Client: The site's most distinctive residue is an arginine that pairs with two acidic binder side chains at once. The target is a head-tail adaptor protein from unclassified Muribaculaceae: MKAGNLKPLLRVYRPVHTTDPGTGADRTVWERGRVILAERVRHTSTARVENRELFTDYRAEYRLRIQHRLTDTMRVEDTATGTLYAIVGIFPDPANGMLRISCERVND

The starting minibinder is: SHHNVDLKNQPLDEALEFEEDGIEVFVVLESITDDGKLGRVYIYLKDKNTGELFGPTVLVYRPETKEYEFSGHTITLTIRVN

Co-folded model of the target and the binder:
Amino acid sequence: MKAGNLKPLLRVYRPVHTTDPGTGADRTVWERGRVILAERVRHTSTARVENRELFTDYRAEYRLRIQHRLTDTMRVEDTATGTLYAIVGIFPDPANGMLRISCERVND
Amino acid sequence: SHHNVDLKNQPLDEALEFEEDGIEVFVVLESITDDGKLGRVYIYLKDKNTGELFGPTVLVYRPETKEYEFSGHTITLTIRVN
Repeated sequence: MKAGNLKPLLRVYRPVHTTDPGTGADRTVWERGRVILAERVRHTSTARVENRELFTDYRAEYRLRIQHRLTDTMRVEDTATGTLYAIVGIFPDPANGMLRISCERVND
Repeated sequence: SHHNVDLKNQPLDEALEFEEDGIEVFVVLESITDDGKLGRVYIYLKDKNTGELFGPTVLVYRPETKEYEFSGHTITLTIRVN
């Protein structure tokens, strides 16, 4: 329906919790998923202007089809910018078959 | 170069992807009929060096071979939806 604005934009990463066989310690490995169709929602005019720094990629919002099963434990990479985000909000719009996610940059 | 792309059992809106000669190719099954005989397929091409994105090209149905020229390269795809 609205595929004209969607493009292959977000790569999904899923957490996988494992036990290190050498040490027995728990660890999280990020499983690299597929690229999904999405649209970046409204942005460049919201560059954060502070006394000292400009943060244009700290936060982002994306629109995508509602069938995607995203959770706030997952991360997405914006493949146009290379920026890795944590998902901090998920807002369904079932009347339009869409999903909006709010994202914040991951500082790993 | 020639790529055979099998979309059988592929989740909708998730891209199968591959790369050749600095060109990323995304093949997405957007929808399929209840009997599984006809699918709507989106194809995107991305130049990894420039970030230029071409598409979607929309294909509908059974196996089809398509040839694309993009960024000075030729990519040939044969696509199956069932």

Consultant: That is target Arg65, which forms salt bridges with binder Asp13 and Glu30. Elsewhere, binder Glu17 pairs with target Arg11, while the binder's third and fourth strands cover target Pro8, Val35 and Leu37. All structures and outcomes here are computed, not measured. Each trial builds on the best design so far, the reference.

Client: How would you characterise the impact of E17G on the bound state?

Consultant: It is predicted to be greatly destabilised. Glycine removes the salt bridge from the binder's second strand to target Arg11, and no reliable pose remains. Both the lost charge and glycine's poor strand preference may contribute.

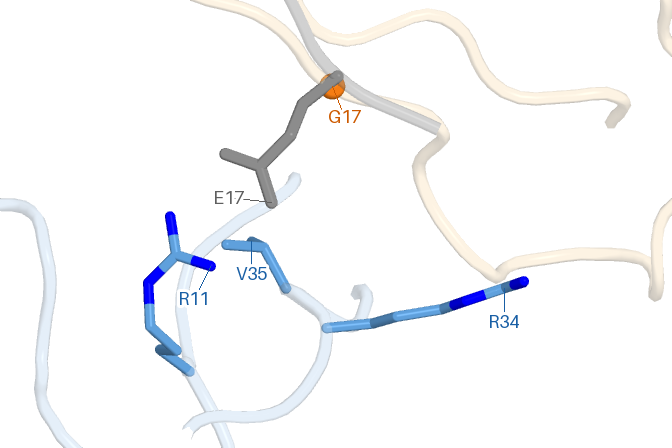
E17G near target Arg11, Arg34 and Val35, with the old side chain gray, the new orange and target residues blue. These views use one predicted model apiece and draw its polar contacts as dashes; only those that persist from model to model count as bonds in the text.

Client: In which direction do V28F, Y44K and H73E push binding?

Consultant: Upward, by prediction, making this the reference. On the binder's third strand, Val28 touches only target Leu37, whereas the larger Phe28 also reaches Leu9, Val35 and Ile36. On the fourth, Lys44 meets target Leu9, replacing tyrosine's contacts with Lys7, Pro8 and Leu37. Binder position 73 has no lasting contact either way. No substitution can take sole credit.

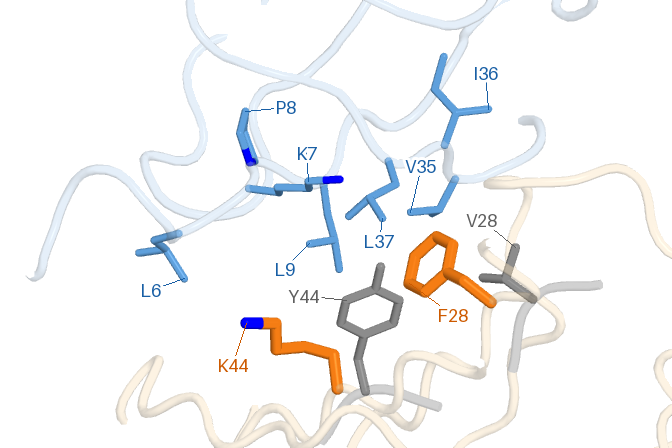
Y44K and V28F with target Pro8, Leu9, Val35 and Leu37.

Client: Evaluate E14H, A15D and E17Y against the reference.

Consultant: The variant probably underperforms it badly, with no dependable pose. Binder Glu14 and Glu17 give up the charges that pair with target Arg34 and Arg11. Binder Ala15, in a loop, hydrogen-bonds to target Val35 backbone to backbone, where aspartate may put charge against a nonpolar surface.

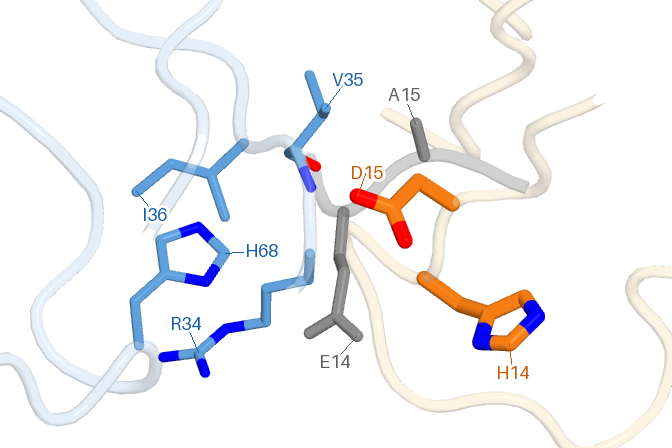
A15D and E14H laid onto the reference pose, near target Arg34 and Val35.

Client: Verdict on E17M, E30H and K44E?

Consultant: Strongly detrimental in the predictions, which cannot place the binder confidently. Methionine cannot keep the salt bridge to target Arg11. Binder Glu30, which touches target Leu37 and Arg65, is replaced, and the charge beside target Leu9 is reversed. Any of these could matter.

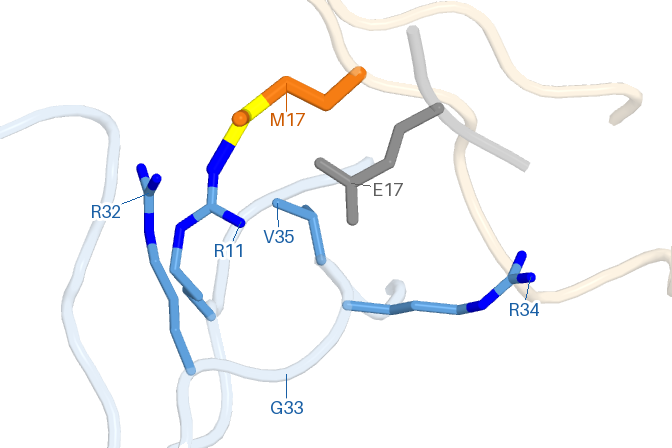
E17M near target Arg11, Arg34 and Val35.

Client: If we swap in D13W, E14D and K46S, does the binder hold on any differently?

Consultant: Yes, it is expected to lose much of its hold. In the reference, binder Asp13 pairs with target Arg65 and bonds to Leu37's backbone. Tryptophan removes that charge, while the shorter Asp14 and Ser46 may not reach target Arg34 and Thr79. The new pose is uncertain.

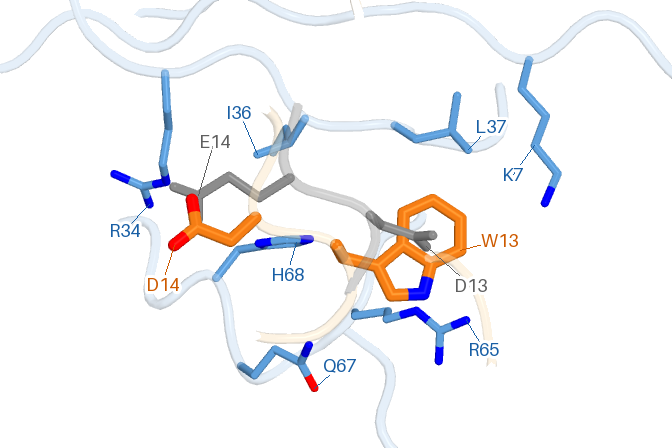
D13W and E14D overlaid on the reference pose, near target Arg34, Leu37 and Arg65.

Client: What does F18Y do to the bound state?

Consultant: It is predicted to be stabilised, and this becomes the reference. Neither ring at this second-strand position steadily touches the target. Neighbouring binder Glu17 gains contact with target Val35, so the effect may be indirect, but the contacts do not really explain it.

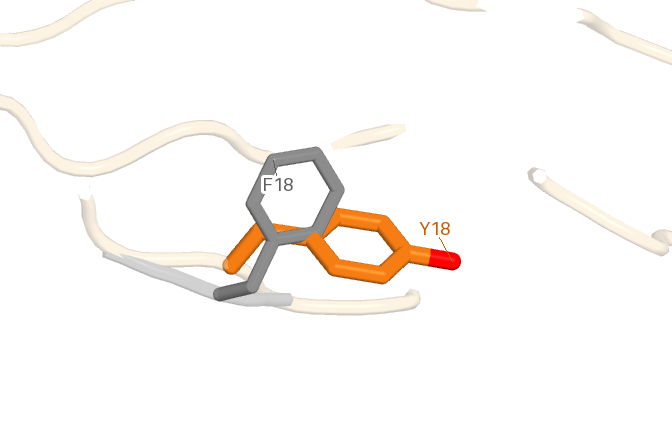
F18Y, with no target residue close enough to draw.

Client: Which way do E17W, E30W and K46N push binding?

Consultant: Sharply downward, as modelled, leaving no trustworthy pose. Binder Glu17 and Glu30 pair with target Arg11 and Lys7 in the reference, which bulky, neutral tryptophans cannot reproduce. Asparagine may also be too short to keep binder Lys46's hydrogen bond to the backbone of target Thr79.

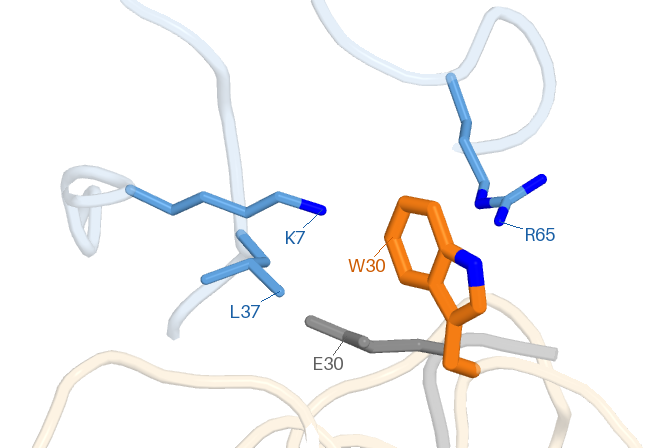
E30W laid onto the reference pose, near target Lys7, Leu37 and Arg65.

Client: How does a variant with A15L, F28Y and L53V compare?

Consultant: It probably falls far below the reference, and its placement is unresolved. Leucine may crowd binder Ala15's backbone pairing with target Val35, while tyrosine brings a hydroxyl to the hydrophobic patch under binder Phe28. Binder Leu53 only grazes target Ala80 beforehand.

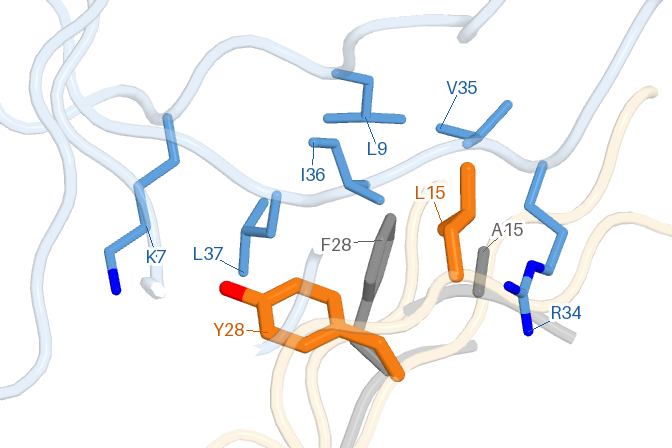
F28Y and A15L overlaid on the reference pose, near target Leu9, Val35 and Leu37.

Client: Your verdict on D13F, F28Y and K46V?

Consultant: Very detrimental, by computation, with no credible pose. Phenylalanine cannot form the salt bridge to target Arg65, and valine's side chain cannot hydrogen-bond to target Thr79. Binder Tyr28 again comes with other substitutions, so its own cost is unknown.

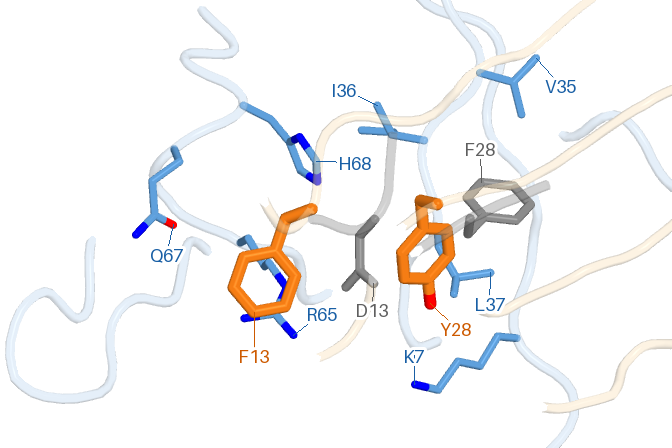
D13F and F28Y laid onto the reference pose, near target Val35, Leu37 and Arg65.

Client: With K44Y, does the binder hold on differently?

Consultant: Yes, its predicted hold is much weaker. Tyrosine trades lysine's contact with target Leu9 for Pro8 and Leu37, and the pose shifts. Binder Asp13 loses its backbone bond to target Leu37, and binder Leu12 leaves target Arg65. This lone reversal supports lysine here, perhaps because the rigid ring pushes the binder's loop out of position.

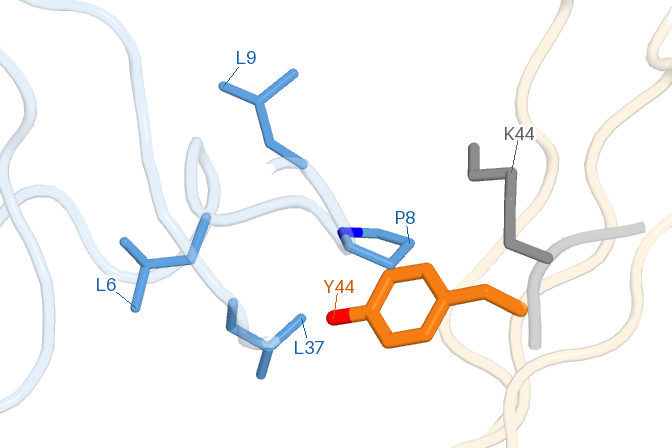
K44Y with target Leu6, Pro8, Leu9 and Leu37.

Client: How do D13N, E24D and E30T affect the bound state?

Consultant: It is computed to be heavily destabilised, without a settled pose. Binder Asp13, Glu24 and Glu30 pair with target Arg65, Arg11 and Lys7, respectively. The substitutions look mild, but removing two charges and shortening the remaining acid plausibly weakens all these pairings.

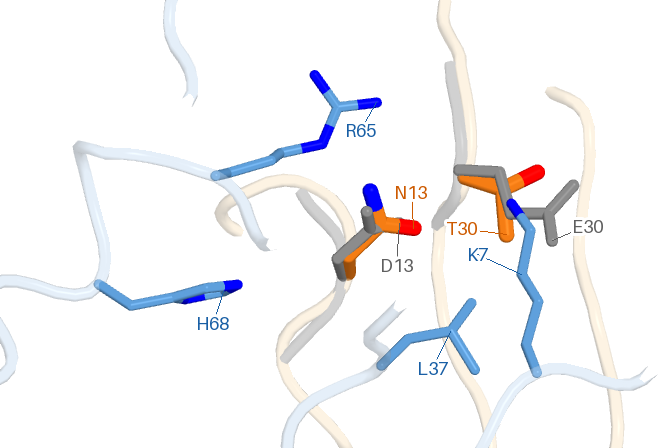
D13N and E30T overlaid on the reference pose, near target Lys7, Leu37 and Arg65.

Client: Where do D13F, E14L and A15F send binding?

Consultant: Far downward in the predictions, and no convincing pose emerges. The binder loop loses the acids facing target Arg65 and Arg34, and a large ring replaces alanine against target Val35. Hydrophobic bulk seems a poor substitute for charge pairing and close backbone approach.

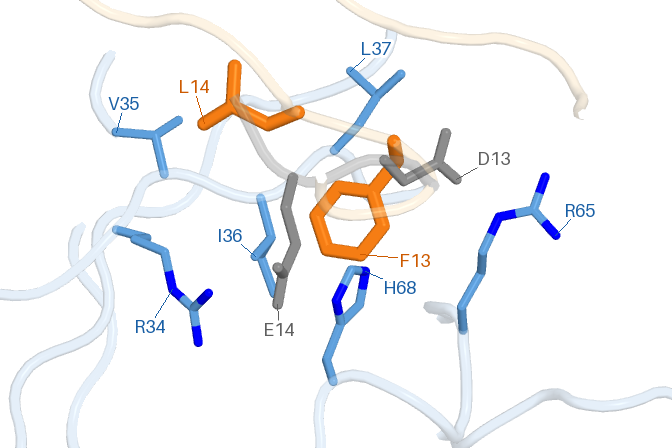
D13F and E14L laid onto the reference pose, near target Arg34, Leu37 and Arg65.

Client: Evaluate how H3F, F28V and L45M affect this binder.

Consultant: It probably outperforms the reference by a wide margin, and replaces it. Binder position 28 withdraws from target Leu9, Val35 and Ile36, keeping Leu37. The pose shifts: binder Tyr42 gains target Leu9 and a hydrogen bond to Lys7's backbone, and binder Phe26 reaches target Thr79, although the salt bridge to target Arg34 goes. Valine may let the sheet settle differently, but binder positions 3 and 45, without steady contacts before or after, could contribute through the fold.

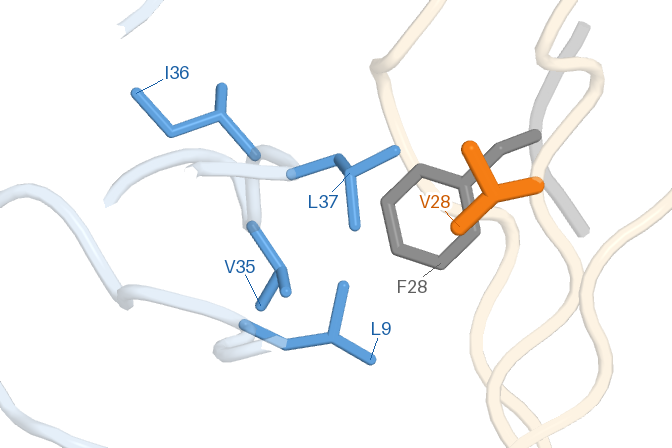
F28V with target Leu9, Val35, Ile36 and Leu37.

Client: Verdict on E17I, V28L and K46E?

Consultant: Predicted to be severely detrimental, with the pose in doubt. Isoleucine cannot pair with target Arg11, and leucine adds bulk against target Leu37. Binder Lys46 donates hydrogen bonds to the backbone of target Thr79 and Ala80, a role glutamate cannot fill.

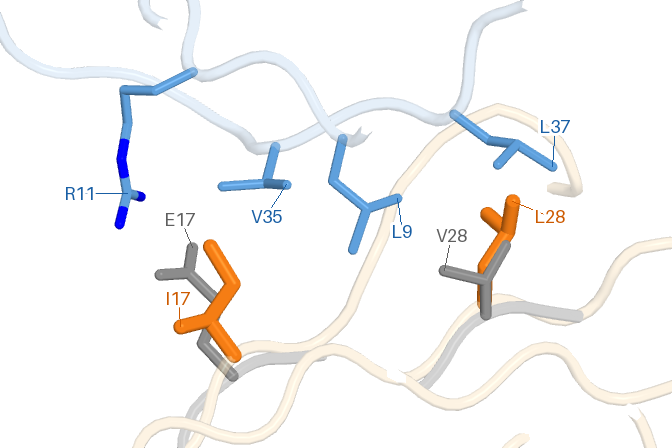
E17I and V28L overlaid on the reference pose, near target Arg11, Val35 and Leu37.

Client: Do L12Y, E30W and G55W change the binder's hold?

Consultant: Yes, the modelled hold loosens greatly, and the pose moves. Binder Leu12 rests against target Arg65, which tyrosine only brushes. Binder Trp30 touches target Lys7 and Leu37 but loses the salt bridge to Lys7 and the hydrogen bond to Arg65, suggesting that packing cannot replace them. Binder Trp55 lacks even glycine's faint contact with target Leu6.

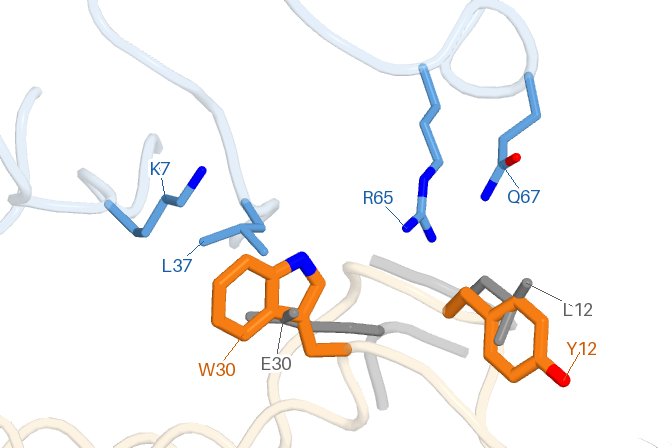
E30W and L12Y with target Lys7, Leu37, Arg65 and Gln67.

Client: What is the impact of E17V, E24Q and E52M on the bound state?

Consultant: It is expected to be much less stable, and no clear pose is found. Binder Glu24 only skims target Thr79 in the reference, and binder Glu52 touches target Met1. Losing the salt bridge to target Arg11 is a plausible cause, since every variant replacing binder Glu17 fares poorly.

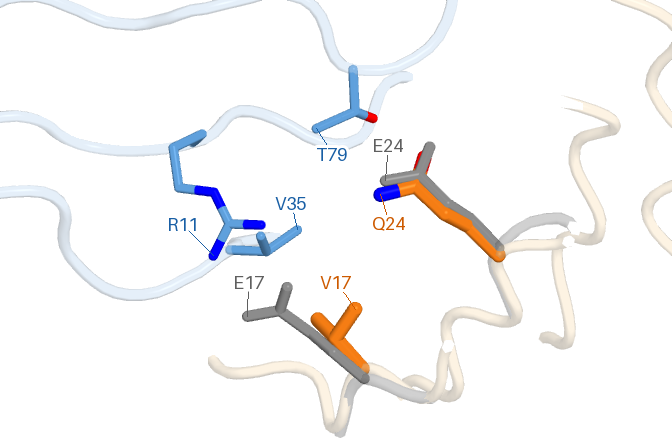
E17V and E24Q near target Arg11, Val35 and Thr79.

Client: In which direction does G51Y push binding?

Consultant: Nowhere much; predicted binding stays put, and so does the reference. On the binder's fifth strand, tyrosine reaches target Thr81 where glycine has no steady contact, and binder Glu14 regains its salt bridge with target Arg34. The contacts do not explain why this brings no gain.

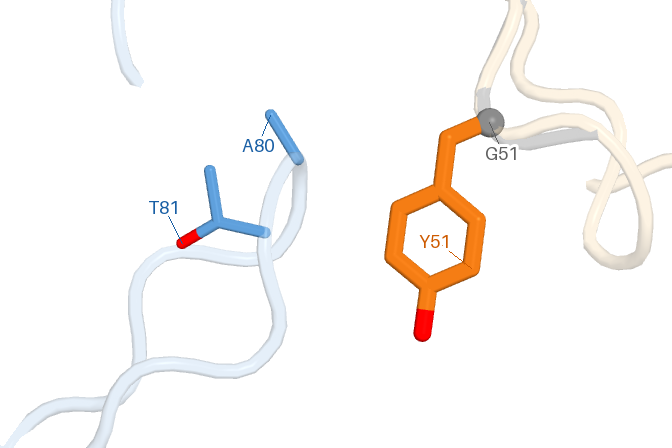
G51Y beside target Ala80 and Thr81.

Client: Which design comes out best overall?

Consultant: The one carrying H3F, F18Y, Y44K, L45M and H73E, with valine restored at position 28. It is predicted to bind far better than the start, with a confidently modelled interface: SHFNVDLKNQPLDEALEYEEDGIEVFVVLESITDDGKLGRVYIKMKDKNTGELFGPTVLVYRPETKEYEFSGETITLTIRVN

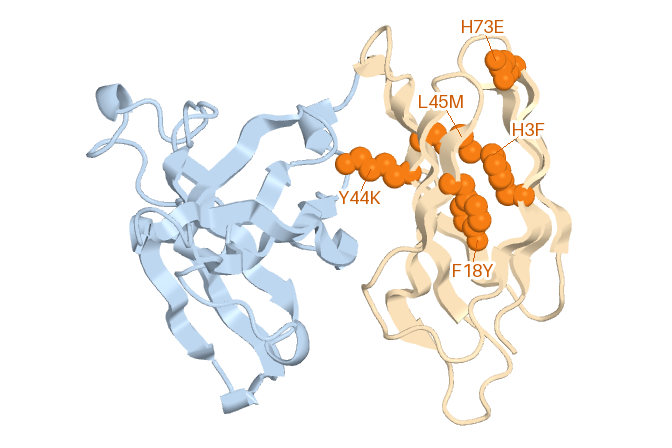
The final complex, with the target pale blue, the binder pale orange and side chains that differ from the start as orange spheres.

Client: What does this target want from a binder?

Consultant: The predictions favour acids facing its basic residues: binder Glu17 at target Arg11, binder Asp13 at target Arg65, and binder Glu30 at target Lys7. Of these, only Glu17 is changed alone. They also favour a loop in which Asp13 and a small Ala15 pair with the backbone of target Leu37 and Val35.

Binder Phe26, a compact Val28 and Tyr42 cover the target's hydrophobic Leu9, Val35 and Leu37, while the binder's long, flexible Lys44 and Lys46 hydrogen-bond to the backbone of target loops. The predictions argue against tyrosine at binder position 44 and, mostly from combined substitutions, against removing the acids, enlarging the loop residues or replacing Lys46.